# Mutational analysis of a nanobody designed against molybdopterin converting factor subunit 1

The target was archaeal molybdopterin converting factor subunit 1.

Target sequence: MRVQVKLFASYREVVGVRQLAWTLRDGETLGALVDAVVDAYPRLRGHRDTMFLAVNRAYAQPDVVLRDGDEVALLPPVSGGFE

Starting nanobody, numbered sequentially rather than by an antibody scheme: QVQLQESGGGLVQAGGSLRLSCAASGSTSGISRRGWYRQAPGKQRELVAVILRRSSAEADSVKGRFTISRDNAKNTVYLQMDSLRPEDTAVYYCNALDTGYPDIEYWGQGTQVTVSS

Structure prediction before any mutation:
């Protein structure tokens, strides 16, 4: 399956692009995708536990099963920001 | 120490195809990520594609046209470039990440791809 991964703020700077088309095995979870992104870019490892995760513009937990064509956003926490 | 050697670049007409190769040599057992980057004249170097053990990704600008793959027996990573456009003209660099303390990135010398209209 393929999913679109959107990267924001410092995550974008580490990876070097705003969006990636990520290819995974069918039936993988959101958490498995995050693990793959962090494996590719270990400088993100310290951010894993504080990332906000969204699937198709809705906040989601790591155990959500992804589907082909999903949009995934990896968002930093905002300390009192635009919430 | 890892050495990376690109090959397969050249001149091609728009709509054509090329396959880039990146052979790795040296102490490669710690390599966790291999990838392709490109730099067009007057532009910043940008990510094209990466490959890991169980997944891969392409930048949105090349999705559906470029495919990254590997041959572990030859320690070689490929970039299959289809439906080439003039804006794909750039120097293409292969890259490898050795994860450790510290993480170390290795770069090839680059191969020129020129797409004529």
């Amino acid at each position: 399956m393929r999913v679109q991964v959107k990267l924001f703020a410092s995550y974008r700077e580490v990876v070097g692009v705003r969006q990636l088309a990520w290819t995974l095995r069918d039936g993988e979870t959101l958490g498995a995708l995050v693990d793959a992104v962090v494996d590719a870019y270990p400088r993100l490892r310290g951010h894993r536990d504080t990332m906000f995760l969204a699937v198709n513009r809705a906040y989601a937990q790591p155990d959500v099963v992804l589907r082909d064509g999903d949009e995934v956003a990896l968002l930093p926490p905002v300390s009192g920001g635009f919430e | 120490q890892v050495q990376l050697q690109e090959s397969g670049g050249g001149l091609v007409q728009a709509g054509g195809s090329l396959r880039l190769s990146c052979a790795a040599s040296g102490s490669t057992s710690g390599i966790s990520r291999r990838g392709w980057y490109r730099q067009a004249p007057g532009k910043q170097r940008e990510l094209v594609a990466v490959i890991l053990r169980r997944s891969s990704a392409e930048a949105d600008s090349v999705k559906g046209r470029f495919t990254i793959s590997r041959d572990n027996a030859k320690n070689t990573v490929y970039l299959q470039m289809d439906s080439l456009r003039p804006e794909d003209t750039a120097v293409y660099y292969c890259n490898a990440l050795d994860t450790g303390y510290p993480d170390i990135e290795y770069w090839g010398q680059g191969t020129q791809v020129t797409v004529s209209s």

All structures and binding outcomes were computed predictions, and none was tested by experiment.

## 1. R33N+L52M+S56Y

In the binder's CDR1, Arg33 lay against target Ala40 and hydrogen-bonded to its backbone. In CDR2, Leu52 contacted target Trp22, Asp39 and Ala40, and Ser56 shared a backbone hydrogen bond with target Thr23. In this mutant, the predicted hold on the target was far weaker than in the starting design. No reliable pose emerged, and the loss could not be assigned to any one mutation.

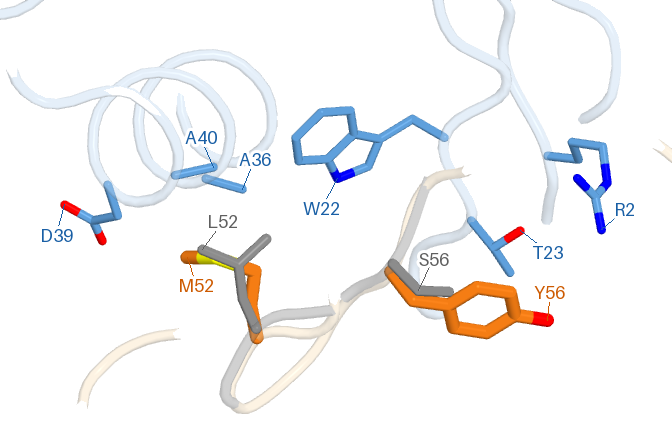
L52M and S56Y near target Trp22, Thr23, Asp39 and Ala40, with old side chains in gray, new ones in orange and target residues in blue. The close-ups each come from a single predicted structure, whose polar contacts are dashed; only those that persist from model to model count as bonds in the text.

## 2. A59T

Ala59 in CDR2 only grazed target Gln19 and Leu20. The mutant was predicted to bind more tightly than the starting design and became the running best. Thr59 lightly touched target Val17 and Leu20, and binder Asp60 gained a hydrogen bond to target Gln19. The β-branched threonine may have steadied this stretch of backbone.

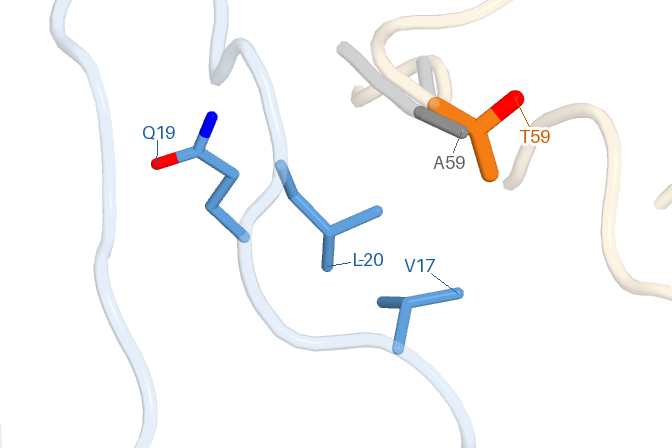
A59T beside target Val17, Gln19 and Leu20.

## 3. E105D

Glu105 in CDR3 had no persistent contact with the target. The mutant and the running best were predicted to bind about equally, and the mutation was not kept. Asp105 also lacked steady contacts, which probably explains why a shorter acid mattered little.

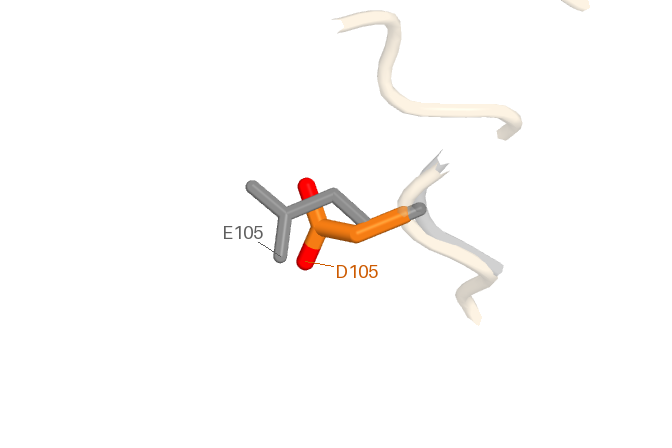
E105D, with no target residue near enough to draw.

## 4. R54K+S55G+T59Q

In CDR2, Arg54 rested against the like-charged target Arg25, Ser55 touched and hydrogen-bonded to target Trp22, and Thr59 brushed target Val17 and Leu20. Predicted binding was, in short, far worse. The complex could not be modelled with confidence. Removing the Ser55 hydroxyl was a plausible cause, but that change was not tested alone.

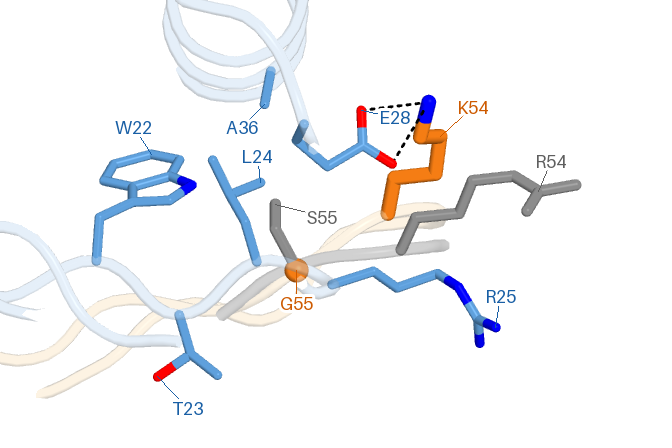
S55G and R54K near target Trp22, Leu24, Arg25 and Glu28.

## 5. S56G

Binder Ser56 paired its backbone with that of target Thr23. With glycine here, the binder's computed hold was far weaker. No dependable pose was found. Glycine can form the same hydrogen bond, so its flexibility may instead have destabilized the paired conformation.

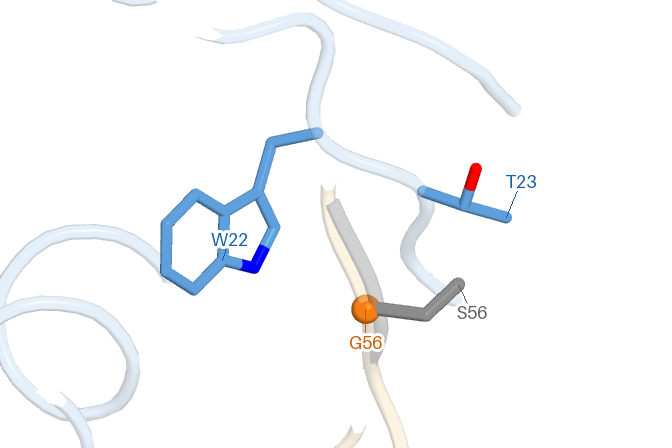
S56G beside target Trp22 and Thr23.

## 6. A57Y

The methyl group of CDR2 Ala57 sat against Leu20 and Trp22 on a target strand. The mutant was predicted to bind far less tightly than the running best. Its placement was uncertain, but a tyrosine ring probably could not fit where the two chains approached so closely.

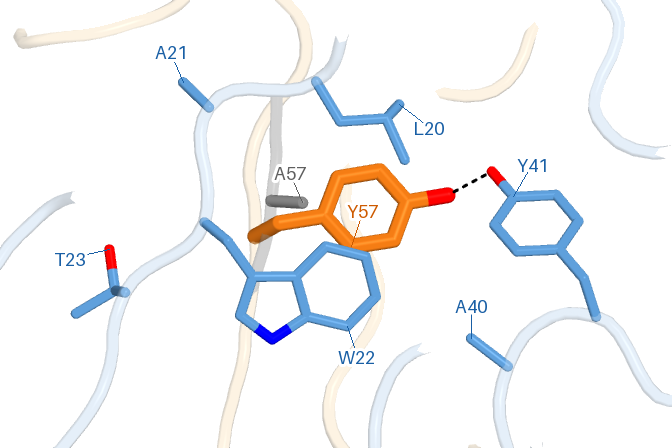
A57Y among target Leu20, Trp22, Ala40 and Tyr41.

## 7. S56H

Ser56 in CDR2 met target Thr23 only through a backbone hydrogen bond. Compared with the running best, the mutant had tighter predicted binding, and S56H was carried forward with A59T. His56 kept the bond and also leaned against Thr23. The ring likely added contact surface without disturbing the backbone pairing.

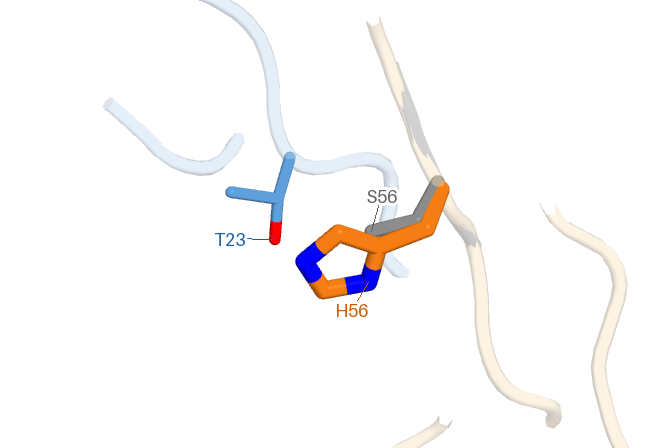
S56H beside target Thr23.

## 8. A57F

Binder Ala57 still nestled against target Leu20 and Trp22. The predicted result with phenylalanine was far worse. No convincing complex was obtained. As phenylalanine and tyrosine fared alike, ring bulk was a likelier cause than the tyrosine hydroxyl.

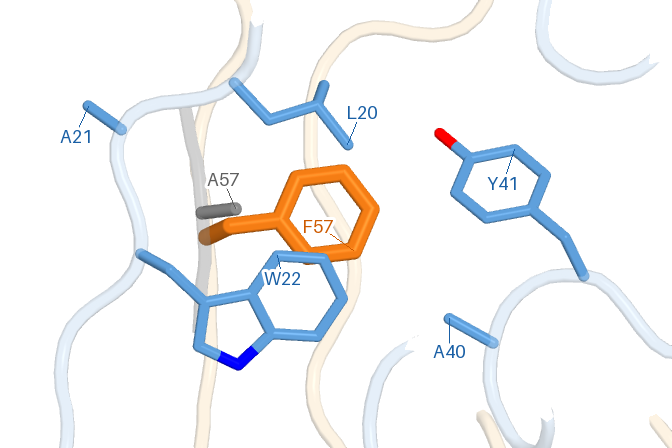
A57F among target Leu20, Trp22, Ala40 and Tyr41.

## 9. R33Q

Arg33 in CDR1 contacted Ala40 in a target helix and hydrogen-bonded to its backbone. In the R33Q mutant, the modelled hold was far weaker. The binder had no well-defined position on the target. Although glutamine can donate hydrogen bonds, it may have lacked the reach or positive charge suited to this backbone site.

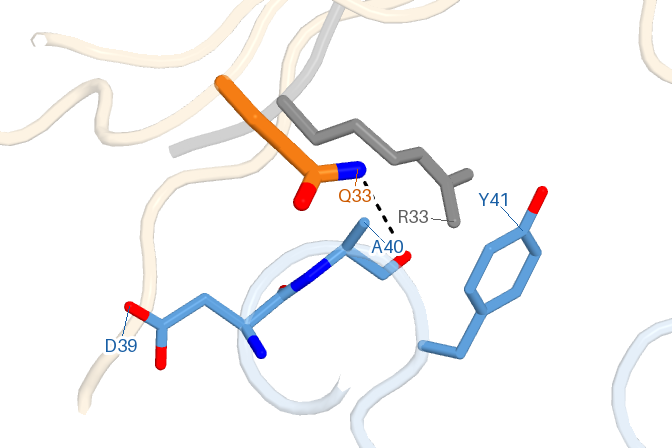
R33Q near target Asp39, Ala40 and Tyr41.

## 10. Y101I

Tyr101 in CDR3 did not consistently touch the target. The mutant was expected to bind about as tightly as the running best and was not adopted. Ile101 made no lasting contact either, suggesting that the interface did not depend on this aromatic ring.

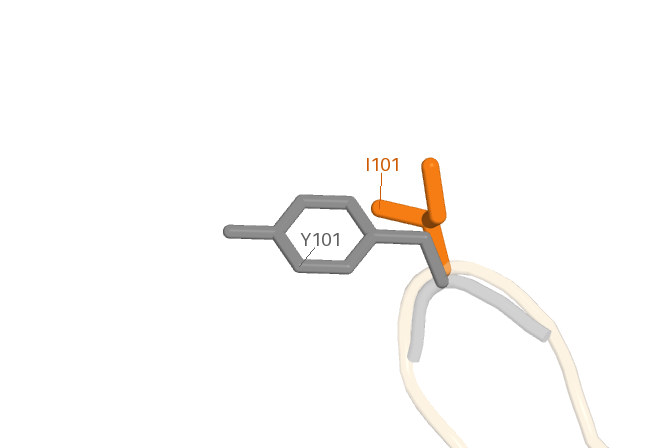
Y101I, with no target residue within drawing range.

## 11. E105D

Binder Glu105, still without a stable target contact, was shortened again, now in the design carrying His56. Mutant and running best were about level in predicted binding, and Glu105 stayed. Asp105 again found no regular partner, consistent with a position outside the interface.

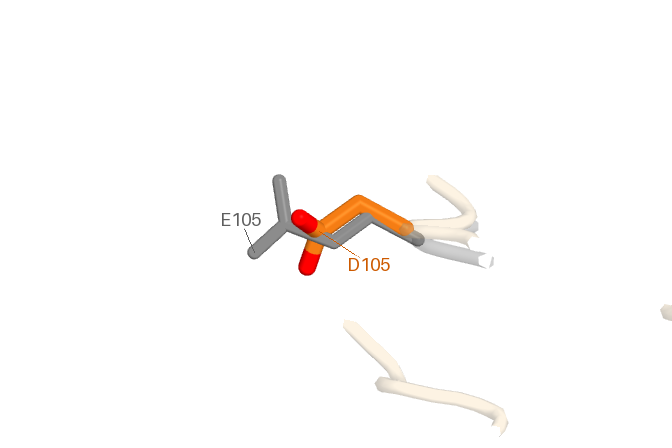
E105D, with no target residue close enough to show.

## 12. S55K+A57Y+T59S

In CDR2, Ser55 hydrogen-bonded to target Trp22 and touched both it and Leu24. Binder Ala57 lay on target Leu20 and Trp22, and binder Thr59 on target Val17 and Leu20. Overall, predicted binding was far worse. New contacts could not be assigned reliably. A57Y had been very damaging alone and may have sufficed, leaving the other two effects unknown.

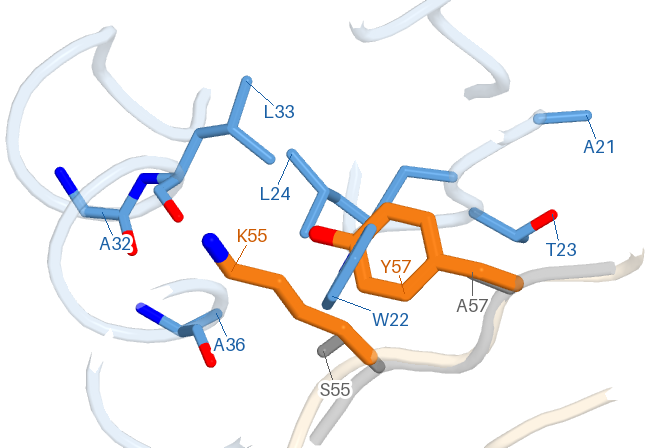
A57Y and S55K, overlaid on the earlier design's pose, near target Trp22, Leu24 and Ala36.

## 13. R33Y+S55G+H56Q

Binder Arg33, Ser55 and His56 hydrogen-bonded to target Ala40, Trp22 and Thr23, respectively. With all three replaced, the predicted hold was far weaker. No trustworthy pose resulted. Losing the arginine probably contributed, given R33Q, although the individual effects could not be separated.

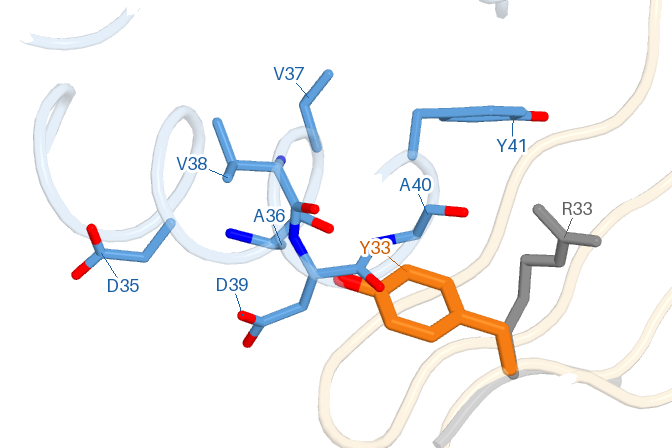
R33Y, overlaid on the earlier design's pose, near target Ala36, Asp39, Ala40 and Tyr41.

## 14. R54S+H56K+T59A

In CDR2, Arg54 sat near target Arg25, His56 paired with target Thr23, and Thr59 rested on target Val17 and Leu20. The mutant was predicted to bind less tightly than the running best.

Ser54 grazed target Thr23, Lys56 preserved the histidine's contacts, and Ala59 only skimmed target Val17, Gln19 and Leu20. Binder Glu58 gained a salt bridge to target Arg2, while binder Asp60 exchanged its hydrogen bond to target Gln19 for one between backbones. Reversing the favorable A59T may explain part of the decline.

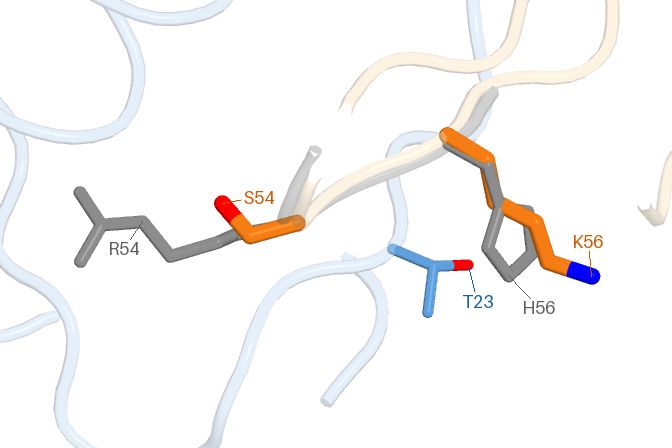
H56K and R54S beside target Thr23.

## 15. L52G

Leu52 in CDR2 bridged Trp22 on the target strand and Asp39 and Ala40 on the target helix. Against the running best, the mutant's computed binding was far weaker. Gly52 scarcely reached Asp39. Binder Arg33 lost its hydrogen bond to target Ala40, and binder Asp103 lost its contact with target Pro42 and its salt bridge to target Arg45.

Binder Arg33 and Val50 now touched target Tyr41, and binder Arg53 gained a backbone hydrogen bond with target Asp39, but these did not compensate. The leucine probably supplied hydrophobic bulk that also kept neighboring contacts aligned.

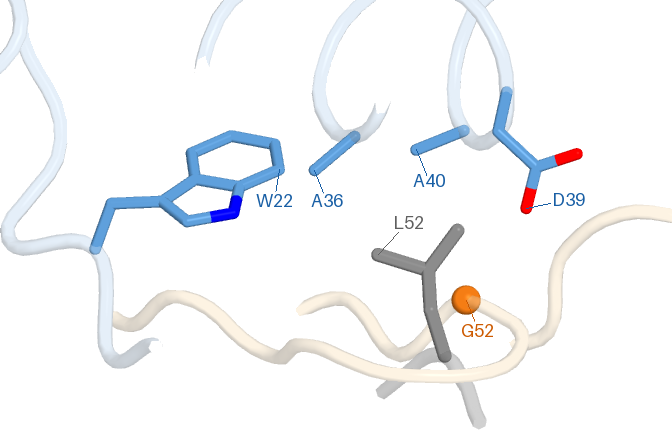
L52G near target Trp22, Ala36, Asp39 and Ala40.

## 16. E58F

Glu58 in CDR2 shared a backbone hydrogen bond with target Ala21. In a word, predicted binding was worse. Phe58 retained the bond, and binder His56 gained a hydrogen bond to target Thr23, so the contacts did not explain the decline. An acid may be preferred near target Arg2, with which Glu58 formed a salt bridge in the starting design.

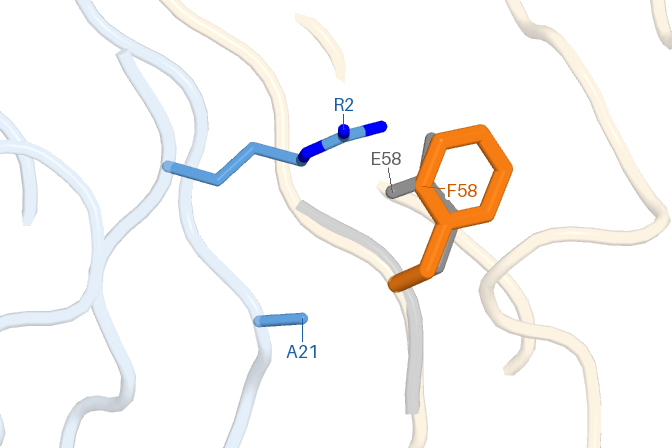
E58F beside target Arg2 and Ala21.

## 17. R34M+R53P+Y101I

Arg34 in CDR1, Arg53 in CDR2 and Tyr101 in CDR3 all lacked sustained target contacts. In this mutant, the predicted hold was stronger, and all three mutations were carried forward. The new residues made no steady contacts that could explain the gain. Y101I alone had been neutral, pointing to the other two or to the combination. Proline may have stiffened CDR2, or removing two positive charges may have helped.

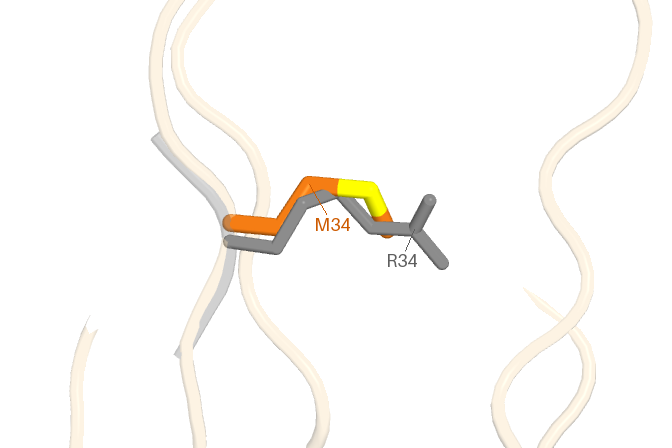
R34M, with no target residue near enough to draw.

## 18. H56D

Binder His56 lay against target Thr23, with their backbones hydrogen-bonded. The mutant was predicted to bind far less tightly than the running best. Asp56 lost both contacts and merely brushed target Leu20 and Ala21. Binder Leu52 and Ser55 lost contact with target Ala36 and Leu24, respectively, and framework Lys63 lost its hydrogen bond to target Gln4. Aspartate, like glycine, is a poor strand former and may have undermined a pairing that serine, histidine and lysine supported.

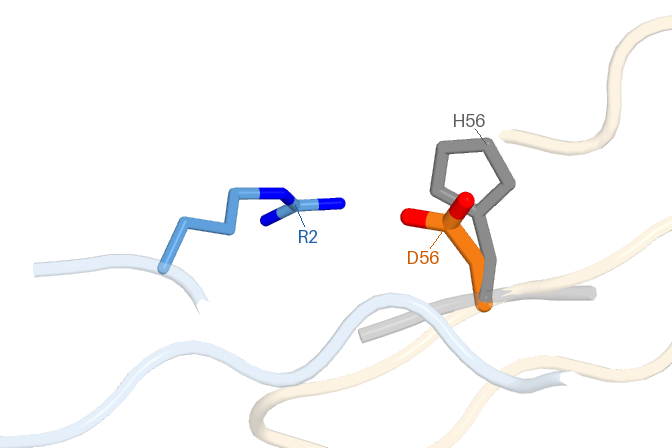
H56D near target Arg2, with the old binder overlaid on the new pose.

## Final design and interface preferences

The best design was mutant 17, carrying R34M+R53P+S56H+A59T+Y101I relative to the start. Its interface was modelled confidently, and its predicted binding was far better than that of the starting nanobody.

Final sequence: QVQLQESGGGLVQAGGSLRLSCAASGSTSGISRMGWYRQAPGKQRELVAVILPRSHAETDSVKGRFTISRDNAKNTVYLQMDSLRPEDTAVYYCNALDTGIPDIEYWGQGTQVTVSS

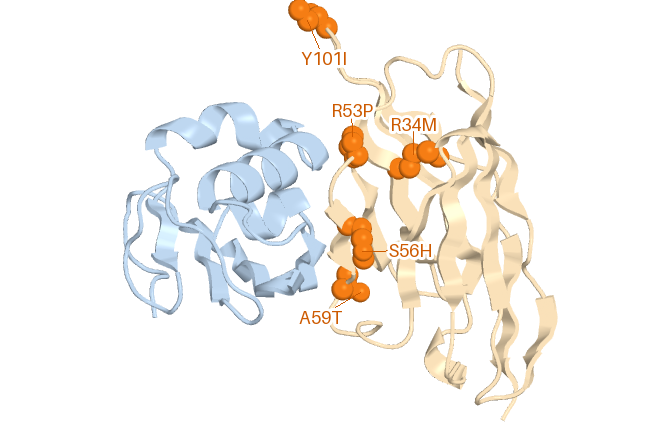
The final complex, with the target in pale blue, the binder in pale orange and side chains that differ from the start as orange spheres.

The predictions favored a CDR2 that paired with the target strand, joining the backbones of binder positions 56 and 58 to target Thr23 and Ala21. Histidine was preferred at 56, where it added packing, glutamate over phenylalanine at 58, and threonine over alanine at 59. Around target Trp22, the favored binder residues were a hydrophobic Leu52, a small Ala57 and a hydrogen-bonding Ser55, though the last was only changed in combinations. The long, cationic binder Arg33 appeared to anchor the target helix at Ala40.

Other modelled contacts were never mutated. Framework Asp60 and Lys63 hydrogen-bonded to target Gln4, and Asp60 also to target Gln19. CDR3 Leu97 and Asp103 covered target Pro42, with Asp103 also forming a salt bridge to target Arg45. Binder Arg54, never changed alone, ended in a salt bridge with target Glu28 despite the nearby target Arg25.

Away from direct contact, the single mutations at binder positions 101 and 105 were neutral, and Met34, Pro53 and Ile101 were favored as a set. The predictions argued against aromatic rings at 57, glycine or aspartate at 56, loss of the Leu52 side chain and replacement of Arg33.